The target was calmodulin from Ciliophora.

Target sequence: MNLSEDDIQFCQKAFSDYDEDGLGSINVSDLKLALDNIGCQLKEEELFKMISEVDEQNTGQIKFSDFLAIYYKLKYKNLSQDDQDTLDAFVAMGGNADKSGKVDAVELIRIVKEEFQMTIDIEGLIKEVDEDGSGEIEYSEFYQLLCSGYANEGN

Starting binder sequence: PSERSRRYAAILRGMLLLLRRRGRFPEAAEILLRAVRRLDDVPAEEAARVLLRAYDRLAPEEREVLRRVIGAARREGVLREVVRRVERGIARRQ

In silico complex, binder last:
Amino acid sequence: MNLSEDDIQFCQKAFSDYDEDGLGSINVSDLKLALDNIGCQLKEEELFKMISEVDEQNTGQIKFSDFLAIYYKLKYKNLSQDDQDTLDAFVAMGGNADKSGKVDAVELIRIVKEEFQMTIDIEGLIKEVDEDGSGEIEYSEFYQLLCSGYANEGN
Amino acid sequence: PSERSRRYAAILRGMLLLLRRRGRFPEAAEILLRAVRRLDDVPAEEAARVLLRAYDRLAPEEREVLRRVIGAARREGVLREVVRRVERGIARRQ
Repeated sequence: MNLSEDDIQFCQKAFSDYDEDGLGSINVSDLKLALDNIGCQLKEEELFKMISEVDEQNTGQIKFSDFLAIYYKLKYKNLSQDDQDTLDAFVAMGGNADKSGKVDAVELIRIVKEEFQMTIDIEGLIKEVDEDGSGEIEYSEFYQLLCSGYANEGN
Repeated sequence: PSERSRRYAAILRGMLLLLRRRGRFPEAAEILLRAVRRLDDVPAEEAARVLLRAYDRLAPEEREVLRRVIGAARREGVLREVVRRVERGIARRQ
């Protein structure tokens, strides 16, 4: 499982609120609450599926390792969606589904400024990823453009 | 949905991702409202699905901005069926 130390610590804190005995397990009834604390809001149907997958013996207990596995699955699901949205946009702007091809920087600027009337400094962003100054944006550069920005929850 | 509408929706999702990653919350909400108006040749169910997928990717503060924009659209009577479906979808996610 390839979770960062920050992810593990984040999950540990949320899990520990419901691990009354310090034994490394929580009641299944508390799982939804613990997941809510780390931003993993599941519908009841999805929650039931996750419980059945990790508590196959119906013990009524969820170990920390199972809690981490659930978090990992949900985190990877969201990353996959961003990757797909990026590829779909790349293709829509002139690239190919196999990630070959290029997006024309002039066309991207037109779409941002004229079609969507965005105020972001798209020329500056393109300059950051188009290191050779070709005006042609390959998939790796396009991915960096869309996905490498930072987000602040407090903005 | 038409090829033009599928292309526009794909570009829209990319632009929202770019804005979200850079913390541009009010602009993202305004783009979503403009996108709903530009998706007028797709069924309301599909337009709502696009907006709800975008909603699911938003941080909590961005979601609040979008809820306010959707509420304003409801009060103005704009895109009634799309707005109704989005509001129901948001409520189910709560």

No binding measurements lie behind this account; every structure and every effect was predicted by computation.

The first mutant changed the binder's arginine 7 to glutamine. The arginine, in helix 1, lay against the target's Ala92 and hydrogen-bonded to its backbone. The substitution was predicted to be neutral, and the starting design remained the parent. Gln7 kept the packing but not the hydrogen bond, which apparently contributed little.

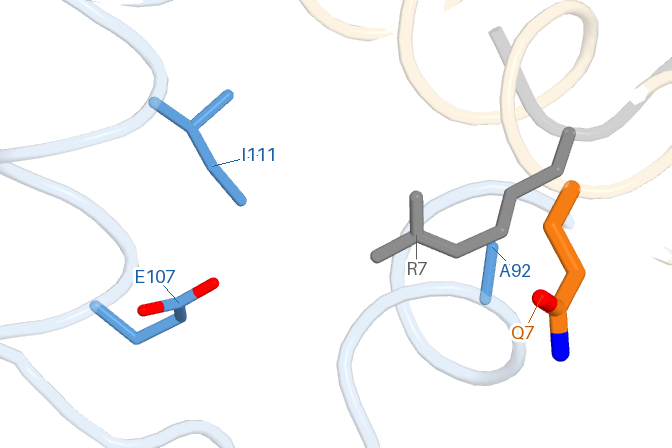
Arginine 7 to glutamine near the target's Ala92, Glu107 and Ile111, with the old side chain gray, the new one orange and target residues blue. These views use one predicted model apiece and draw its polar contacts as dashes; the text goes by what most predictions agree on, which may be fewer bonds.

A turn further along, isoleucine 11 was changed to phenylalanine. Ile11 sat among the target's Ala92, Met93, Ile111 and Phe116. Predicted binding was weaker, and the mutant was dropped. Phenylalanine reached the same residues, so its larger, rigid ring may simply have fitted this hydrophobic pocket less well.

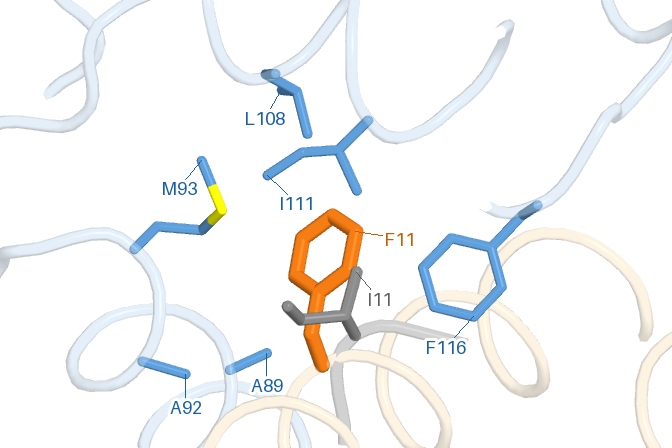
Isoleucine 11 to phenylalanine among the target's Ala92, Met93, Ile111 and Phe116.

Glutamate 27 to lysine, in helix 2, was combined with arginine 57 to serine, in helix 3. Glu27 had touched the target's Met118 and hydrogen-bonded to Thr119; Arg57 had bonded to the Gln81 backbone and formed salt bridges with Asp82 and Asp85. Predicted affinity increased greatly, and this mutant became the parent. The binder settled in a different position, with Lys27 paired with the target's Asp7, although near its Lys75, and Ser57 against its Asn37. In helix 1, Met15 gained the target's Ile111 as Ile11 lost it. The gain probably reflected the rearrangement as a whole and could not be assigned to either substitution.

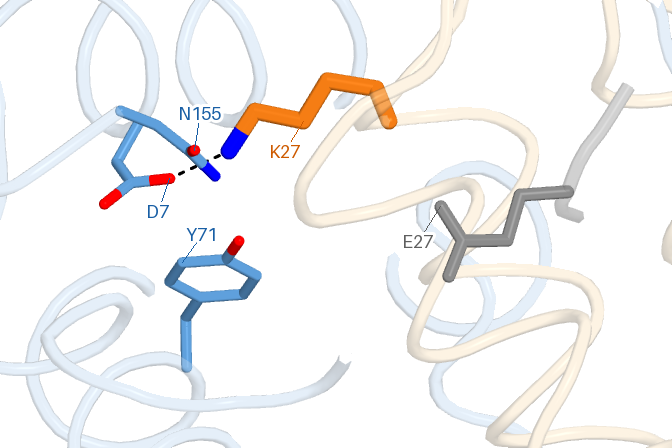
Glutamate 27 to lysine near the target's Asp7, Tyr71 and Asn155, with the old binder superimposed on the new pose.

Leucine 18, which rested on the target's Ile120 and Leu146, was changed to isoleucine. The modelled interaction was about as strong as before, and the parent stayed. Ile18 retained only Leu146 and neighbouring packing thinned, but a new salt bridge from the binder's Arg22 to the target's Glu128 may have compensated.

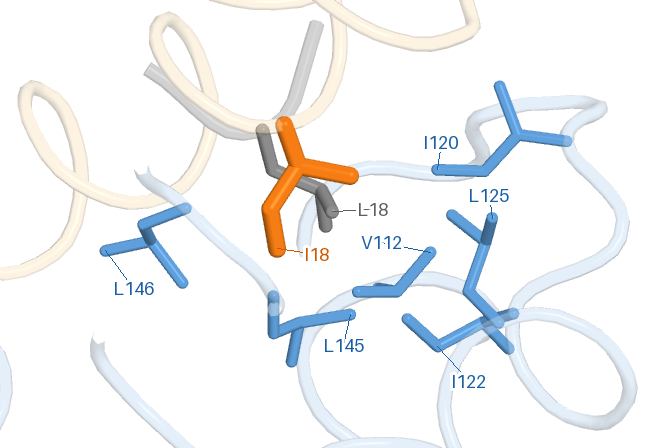
Leucine 18 to isoleucine amid the target's Ile120, Ile122, Leu145 and Leu146.

In helix 4, glutamate 76 to glutamine removed a negative charge lying near the target's Glu115. Predicted affinity hardly moved, and the substitution was not kept. Gln76 only grazed Glu115, suggesting that any repulsion there had been mild.

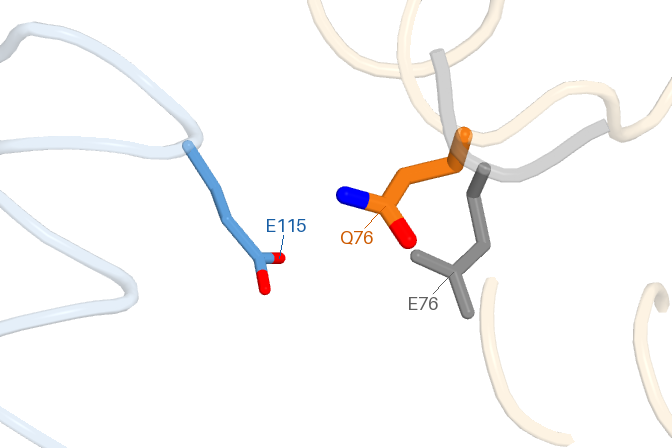
Glutamate 76 to glutamine beside the target's Glu115.

Arginine 34 to valine and arginine 37 to histidine were made together in helix 2. Arg34 had bonded to the target's Ile38 backbone and touched Asn78; Arg37 had bonded to the Asn78 backbone, touched Gln81 and paired with Asp82 and Asp85. The combination was predicted to be strongly deleterious and was discarded. Neither replacement held a lasting contact, and helix 1 lost some packing too. Shorter, largely uncharged side chains presumably could not reach or complement this acidic surface, though their separate shares were unknown.

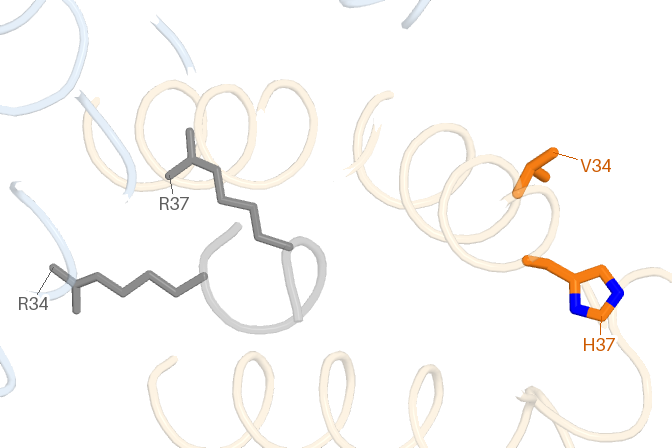
Arginine 34 to valine and arginine 37 to histidine, with the old binder superimposed on the new pose and no target residue near enough to draw.

The neighbouring arginine 38, which lay along the target's Gln41 and bonded to its backbone, was changed to leucine. Predicted binding was essentially unchanged, so the parent was retained. Leu38 still touched Gln41, implying that neither the charge nor the hydrogen bond was essential.

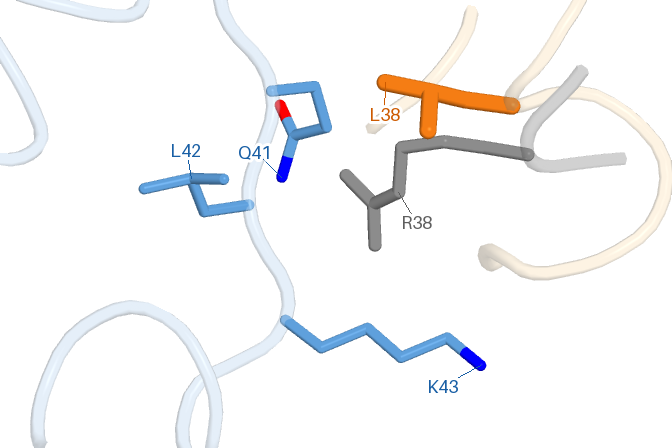
Arginine 38 to leucine by the target's Gln41, Leu42 and Lys43.

Glycine 23 to phenylalanine altered the loop after helix 1, where the glycine just brushed the target's Ile120. The modelled interaction became much weaker, and the mutant was set aside. Phe23 did pack against Ile120, but the binder moved, and despite new contacts near the start of helix 1, its Met15 and Leu17 lost partners. The ring may have displaced the helix, or the turn may have needed glycine's backbone freedom.

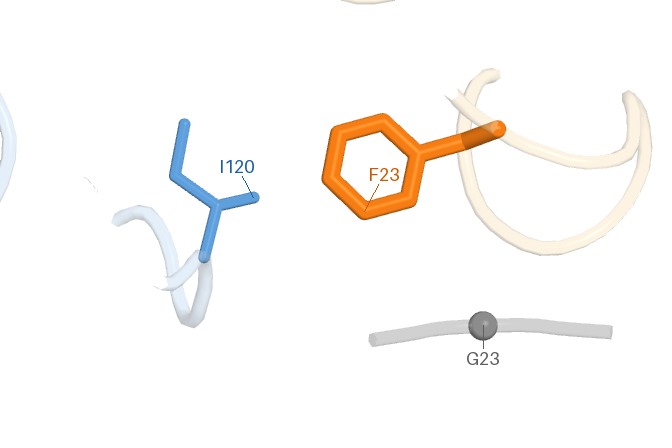
Glycine 23 to phenylalanine beside the target's Ile120, with the old binder superimposed on the new pose.

Arginine 38 to tyrosine was paired with valine 50 to threonine, in helix 3. Both original residues had touched the target's Gln41 and hydrogen-bonded with it. The effect was predicted to be neutral, and neither was carried forward. Tyr38 spread across the target's Gln41, Leu42 and Lys43, and Thr50 stayed against Gln41, but the hydrogen bonds disappeared. Wider packing may have balanced their loss.

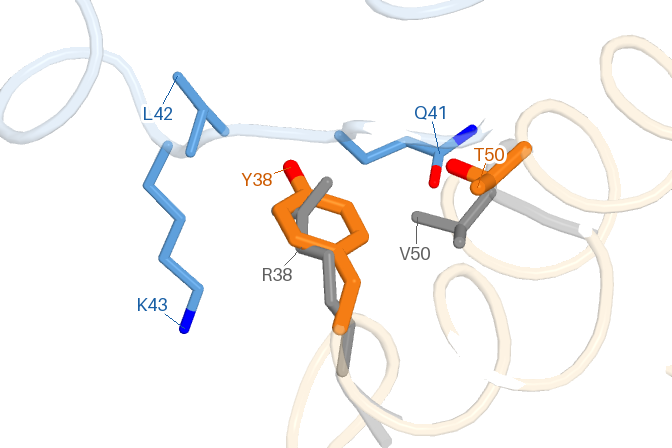
Arginine 38 to tyrosine and valine 50 to threonine at the target's Gln41, Leu42 and Lys43.

Another mutant combined methionine 15 to tryptophan with arginine 53 to glutamate. Met15 had nestled among the target's Ile111, Val112, Phe116 and Met118, while Arg53, in helix 3, had paired with Asp36 and touched Gln41, close to Lys32. Predicted affinity decreased, and the parent stood. Trp15 kept only Phe116 and Met118, Glu53 had no stable partner, and the binder's Lys27 lost its salt bridge. Either a ring too bulky for the pocket or an acid facing the target's Asp36 could have been responsible.

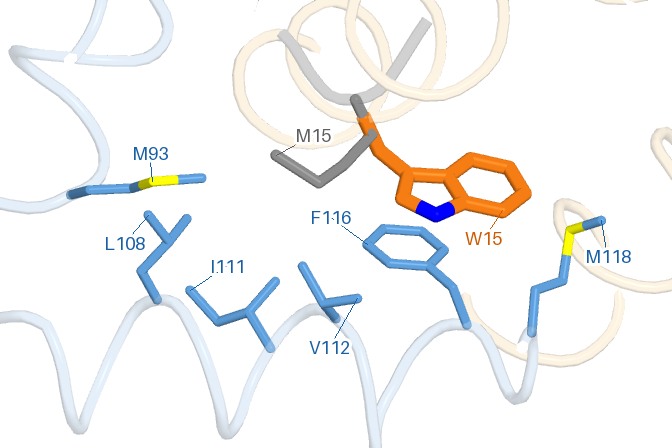
Methionine 15 to tryptophan among the target's Ile111, Val112, Phe116 and Met118.

Near the end of helix 1, arginine 21 was changed to tyrosine. The arginine had lain against the target's Leu146 and bonded to the Ser148 backbone. Predicted binding was far weaker, and the substitution was not adopted. No reliable placement of the binder emerged, leaving no contacts from which to explain the loss.

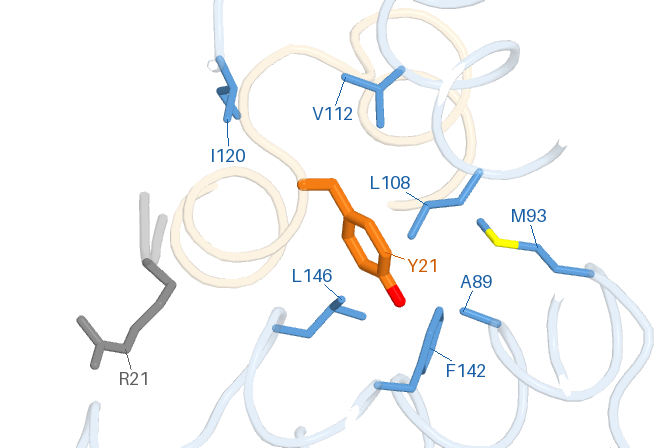
Arginine 21 to tyrosine, with the mutant superimposed on the parent's pose and the target's Met93, Leu108, Ile120 and Leu146 among the residues drawn.

Leucine 18 to methionine accompanied arginine 75 to lysine, in helix 4. Leu18 had touched the target's Ile120 and Leu146, and Arg75 had bonded to its Glu115 backbone. The modelled interaction neither strengthened nor weakened appreciably, and the parent was kept. Met18 held both partners and added Ile122, whereas Lys75 merely skimmed the target's Glu114. Position 18 seemed to accept various aliphatic shapes, although opposing effects might have cancelled here.

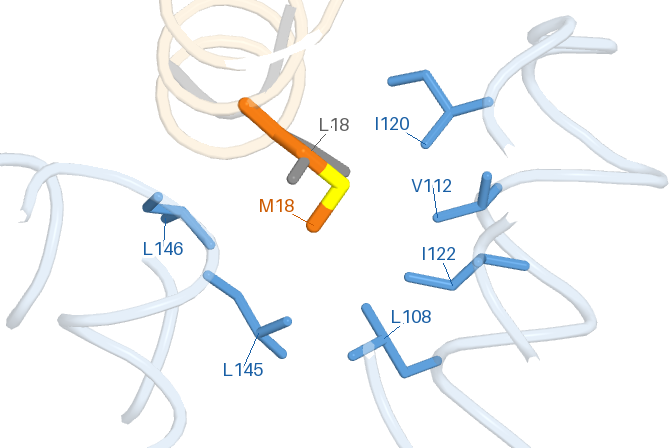
Leucine 18 to methionine among the target's Ile120, Ile122 and Leu146.

Arginine 20, which formed a salt bridge from helix 1 to the target's Asp82, was changed to proline. Predicted affinity fell sharply, and the mutant was abandoned. The complex could not be modelled with confidence. Besides removing the charge, proline lacks the amide hydrogen needed within a helix and probably distorted this one.

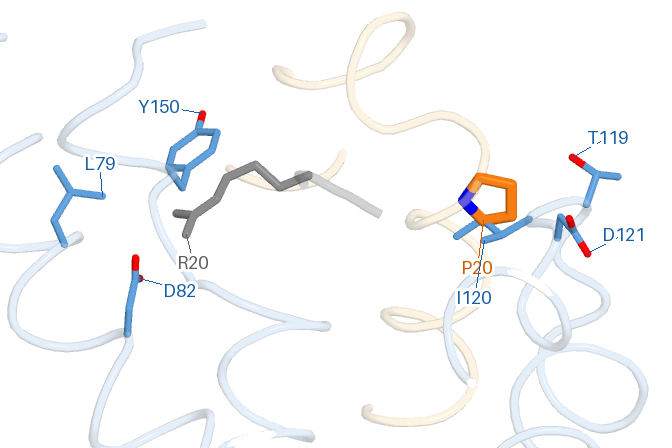
Arginine 20 to proline, with the mutant superimposed on the parent's pose and the target's Leu79, Asp82 and Ile120 among the residues drawn.

Leucine 12 to alanine shortened a helix 1 side chain that leaned on the target's Phe116. This was predicted to be beneficial, and the mutant became the parent. Ala12 still touched Phe116, the binder's Ile11 regained the target's Ile111, and its Arg68 and Arg75 met the target's Gln117, although its Arg22 lost Ile120. The smaller residue plausibly let helices 1 and 4 seat more closely.

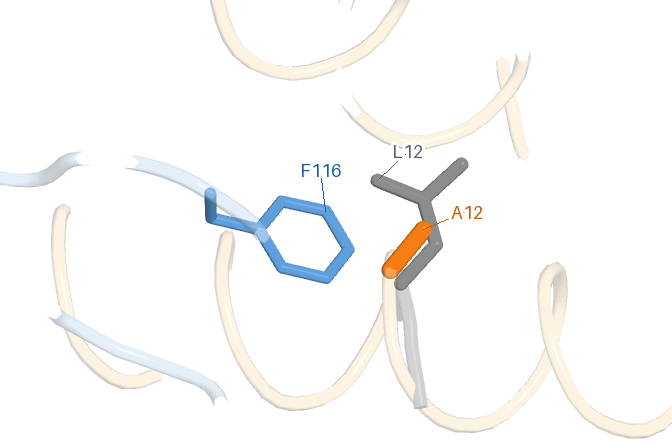
Leucine 12 to alanine against the target's Phe116.

Arginine 37 was then changed to lysine. It had hydrogen-bonded to the target's Asn78 and Gln81 and paired with Asp82 and Asp85. Predicted binding stayed level, and arginine was retained. Lys37 preserved only the salt bridge to Asp85, suggesting that a long, positive side chain mattered more than the full network.

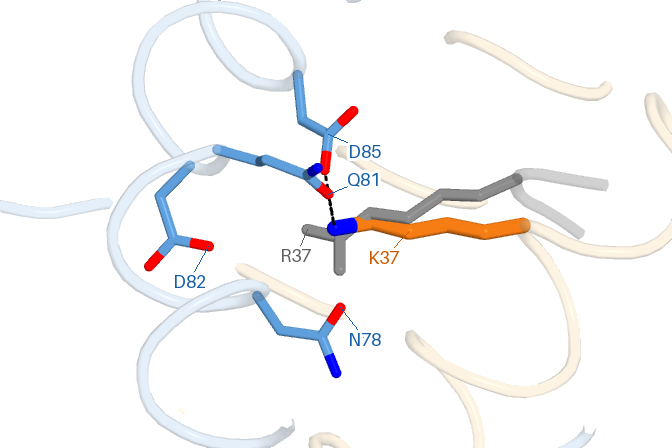
Arginine 37 to lysine facing the target's Asn78, Gln81, Asp82 and Asp85.

Valine 50, which touched the target's Gln41 and made a backbone hydrogen bond with it, was changed to glutamate. The substitution was predicted to be neutral and was not kept. Glu50 scarcely reached Gln41, and the binder's Arg53 and Ser57 lost their links to the target's Asp36 and Asn37. These helix 3 contacts apparently carried little weight.

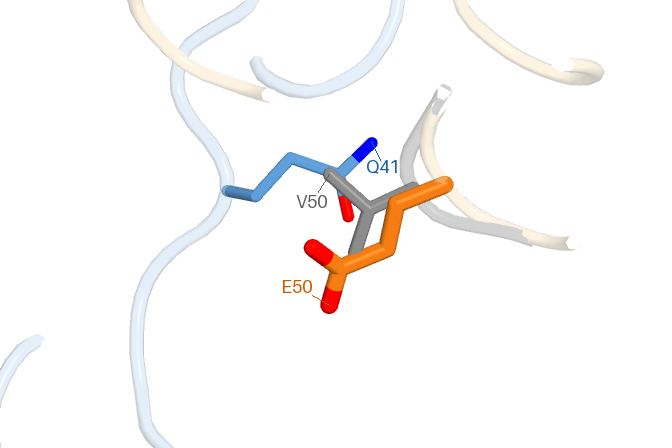
Valine 50 to glutamate beside the target's Gln41.

Arginine 21 to tyrosine was tried with isoleucine 31 to valine, in helix 2. Arg21 had rested on the target's Leu146 and Ser148, and Ile31 on its Phe10, Ile38 and Gly39. Predicted affinity was about the same, and the parent was unchanged. Tyr21 lay loosely along the target's Gln144 to Ser148, and Val31 kept only Gly39. The contacts did not explain why tyrosine was now tolerated; Val31, the Ala12 in this parent, or uncertainty in the modelling could have accounted for it.

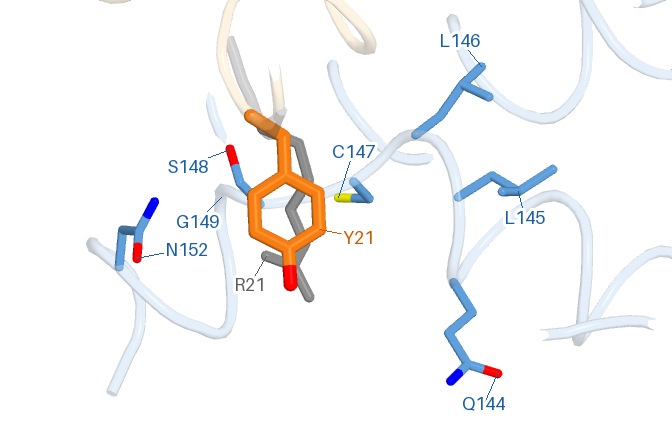
Arginine 21 to tyrosine alongside the target's Gln144, Leu145, Leu146, Cys147 and Ser148.

The best design overall carried leucine 12 to alanine, glutamate 27 to lysine and arginine 57 to serine. Its interface was modelled with confidence, and its predicted binding was much stronger than that of the starting design.

Final binder sequence: PSERSRRYAAIARGMLLLLRRRGRFPKAAEILLRAVRRLDDVPAEEAARVLLRAYDSLAPEEREVLRRVIGAARREGVLREVVRRVERGIARRQ

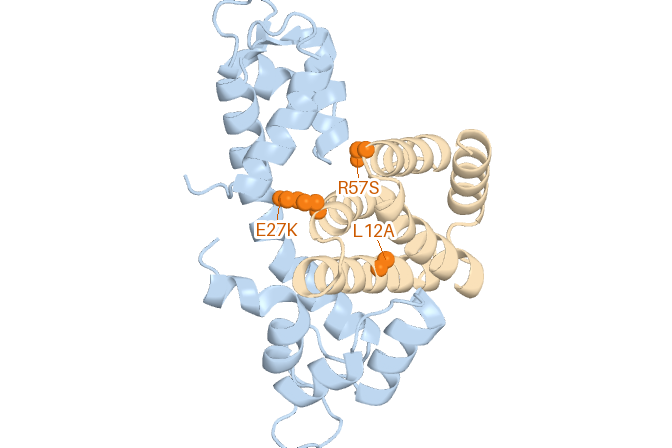
The final complex, with the target pale blue, the binder pale orange and the side chains that differ from the start as orange spheres.

The predictions favored a binder whose first helix laid aliphatic side chains, at positions 11, 15, 17 and 18, along the target's hydrophobic surface around Met93, Ile111, Phe116, Met118, Ile120 and Leu146. Isoleucine was preferred to phenylalanine at binder position 11 and alanine to leucine at 12, while 18 accepted leucine, isoleucine or methionine. Positive residues at binder positions 13, 20 and 37 complemented the target's Asp82, Asp85 and Asp88, and Lys27 with Ser57 was favored as a pair. Binder positions 7, 38, 50 and 76 tolerated the changes tried. The predictions argued against phenylalanine in place of the binder's Gly23, proline at 20, replacing Arg34 and Arg37 together with shorter residues, and combining Trp15 with Glu53. Tyrosine at 21 remained a risk, with no predicted gain in either setting.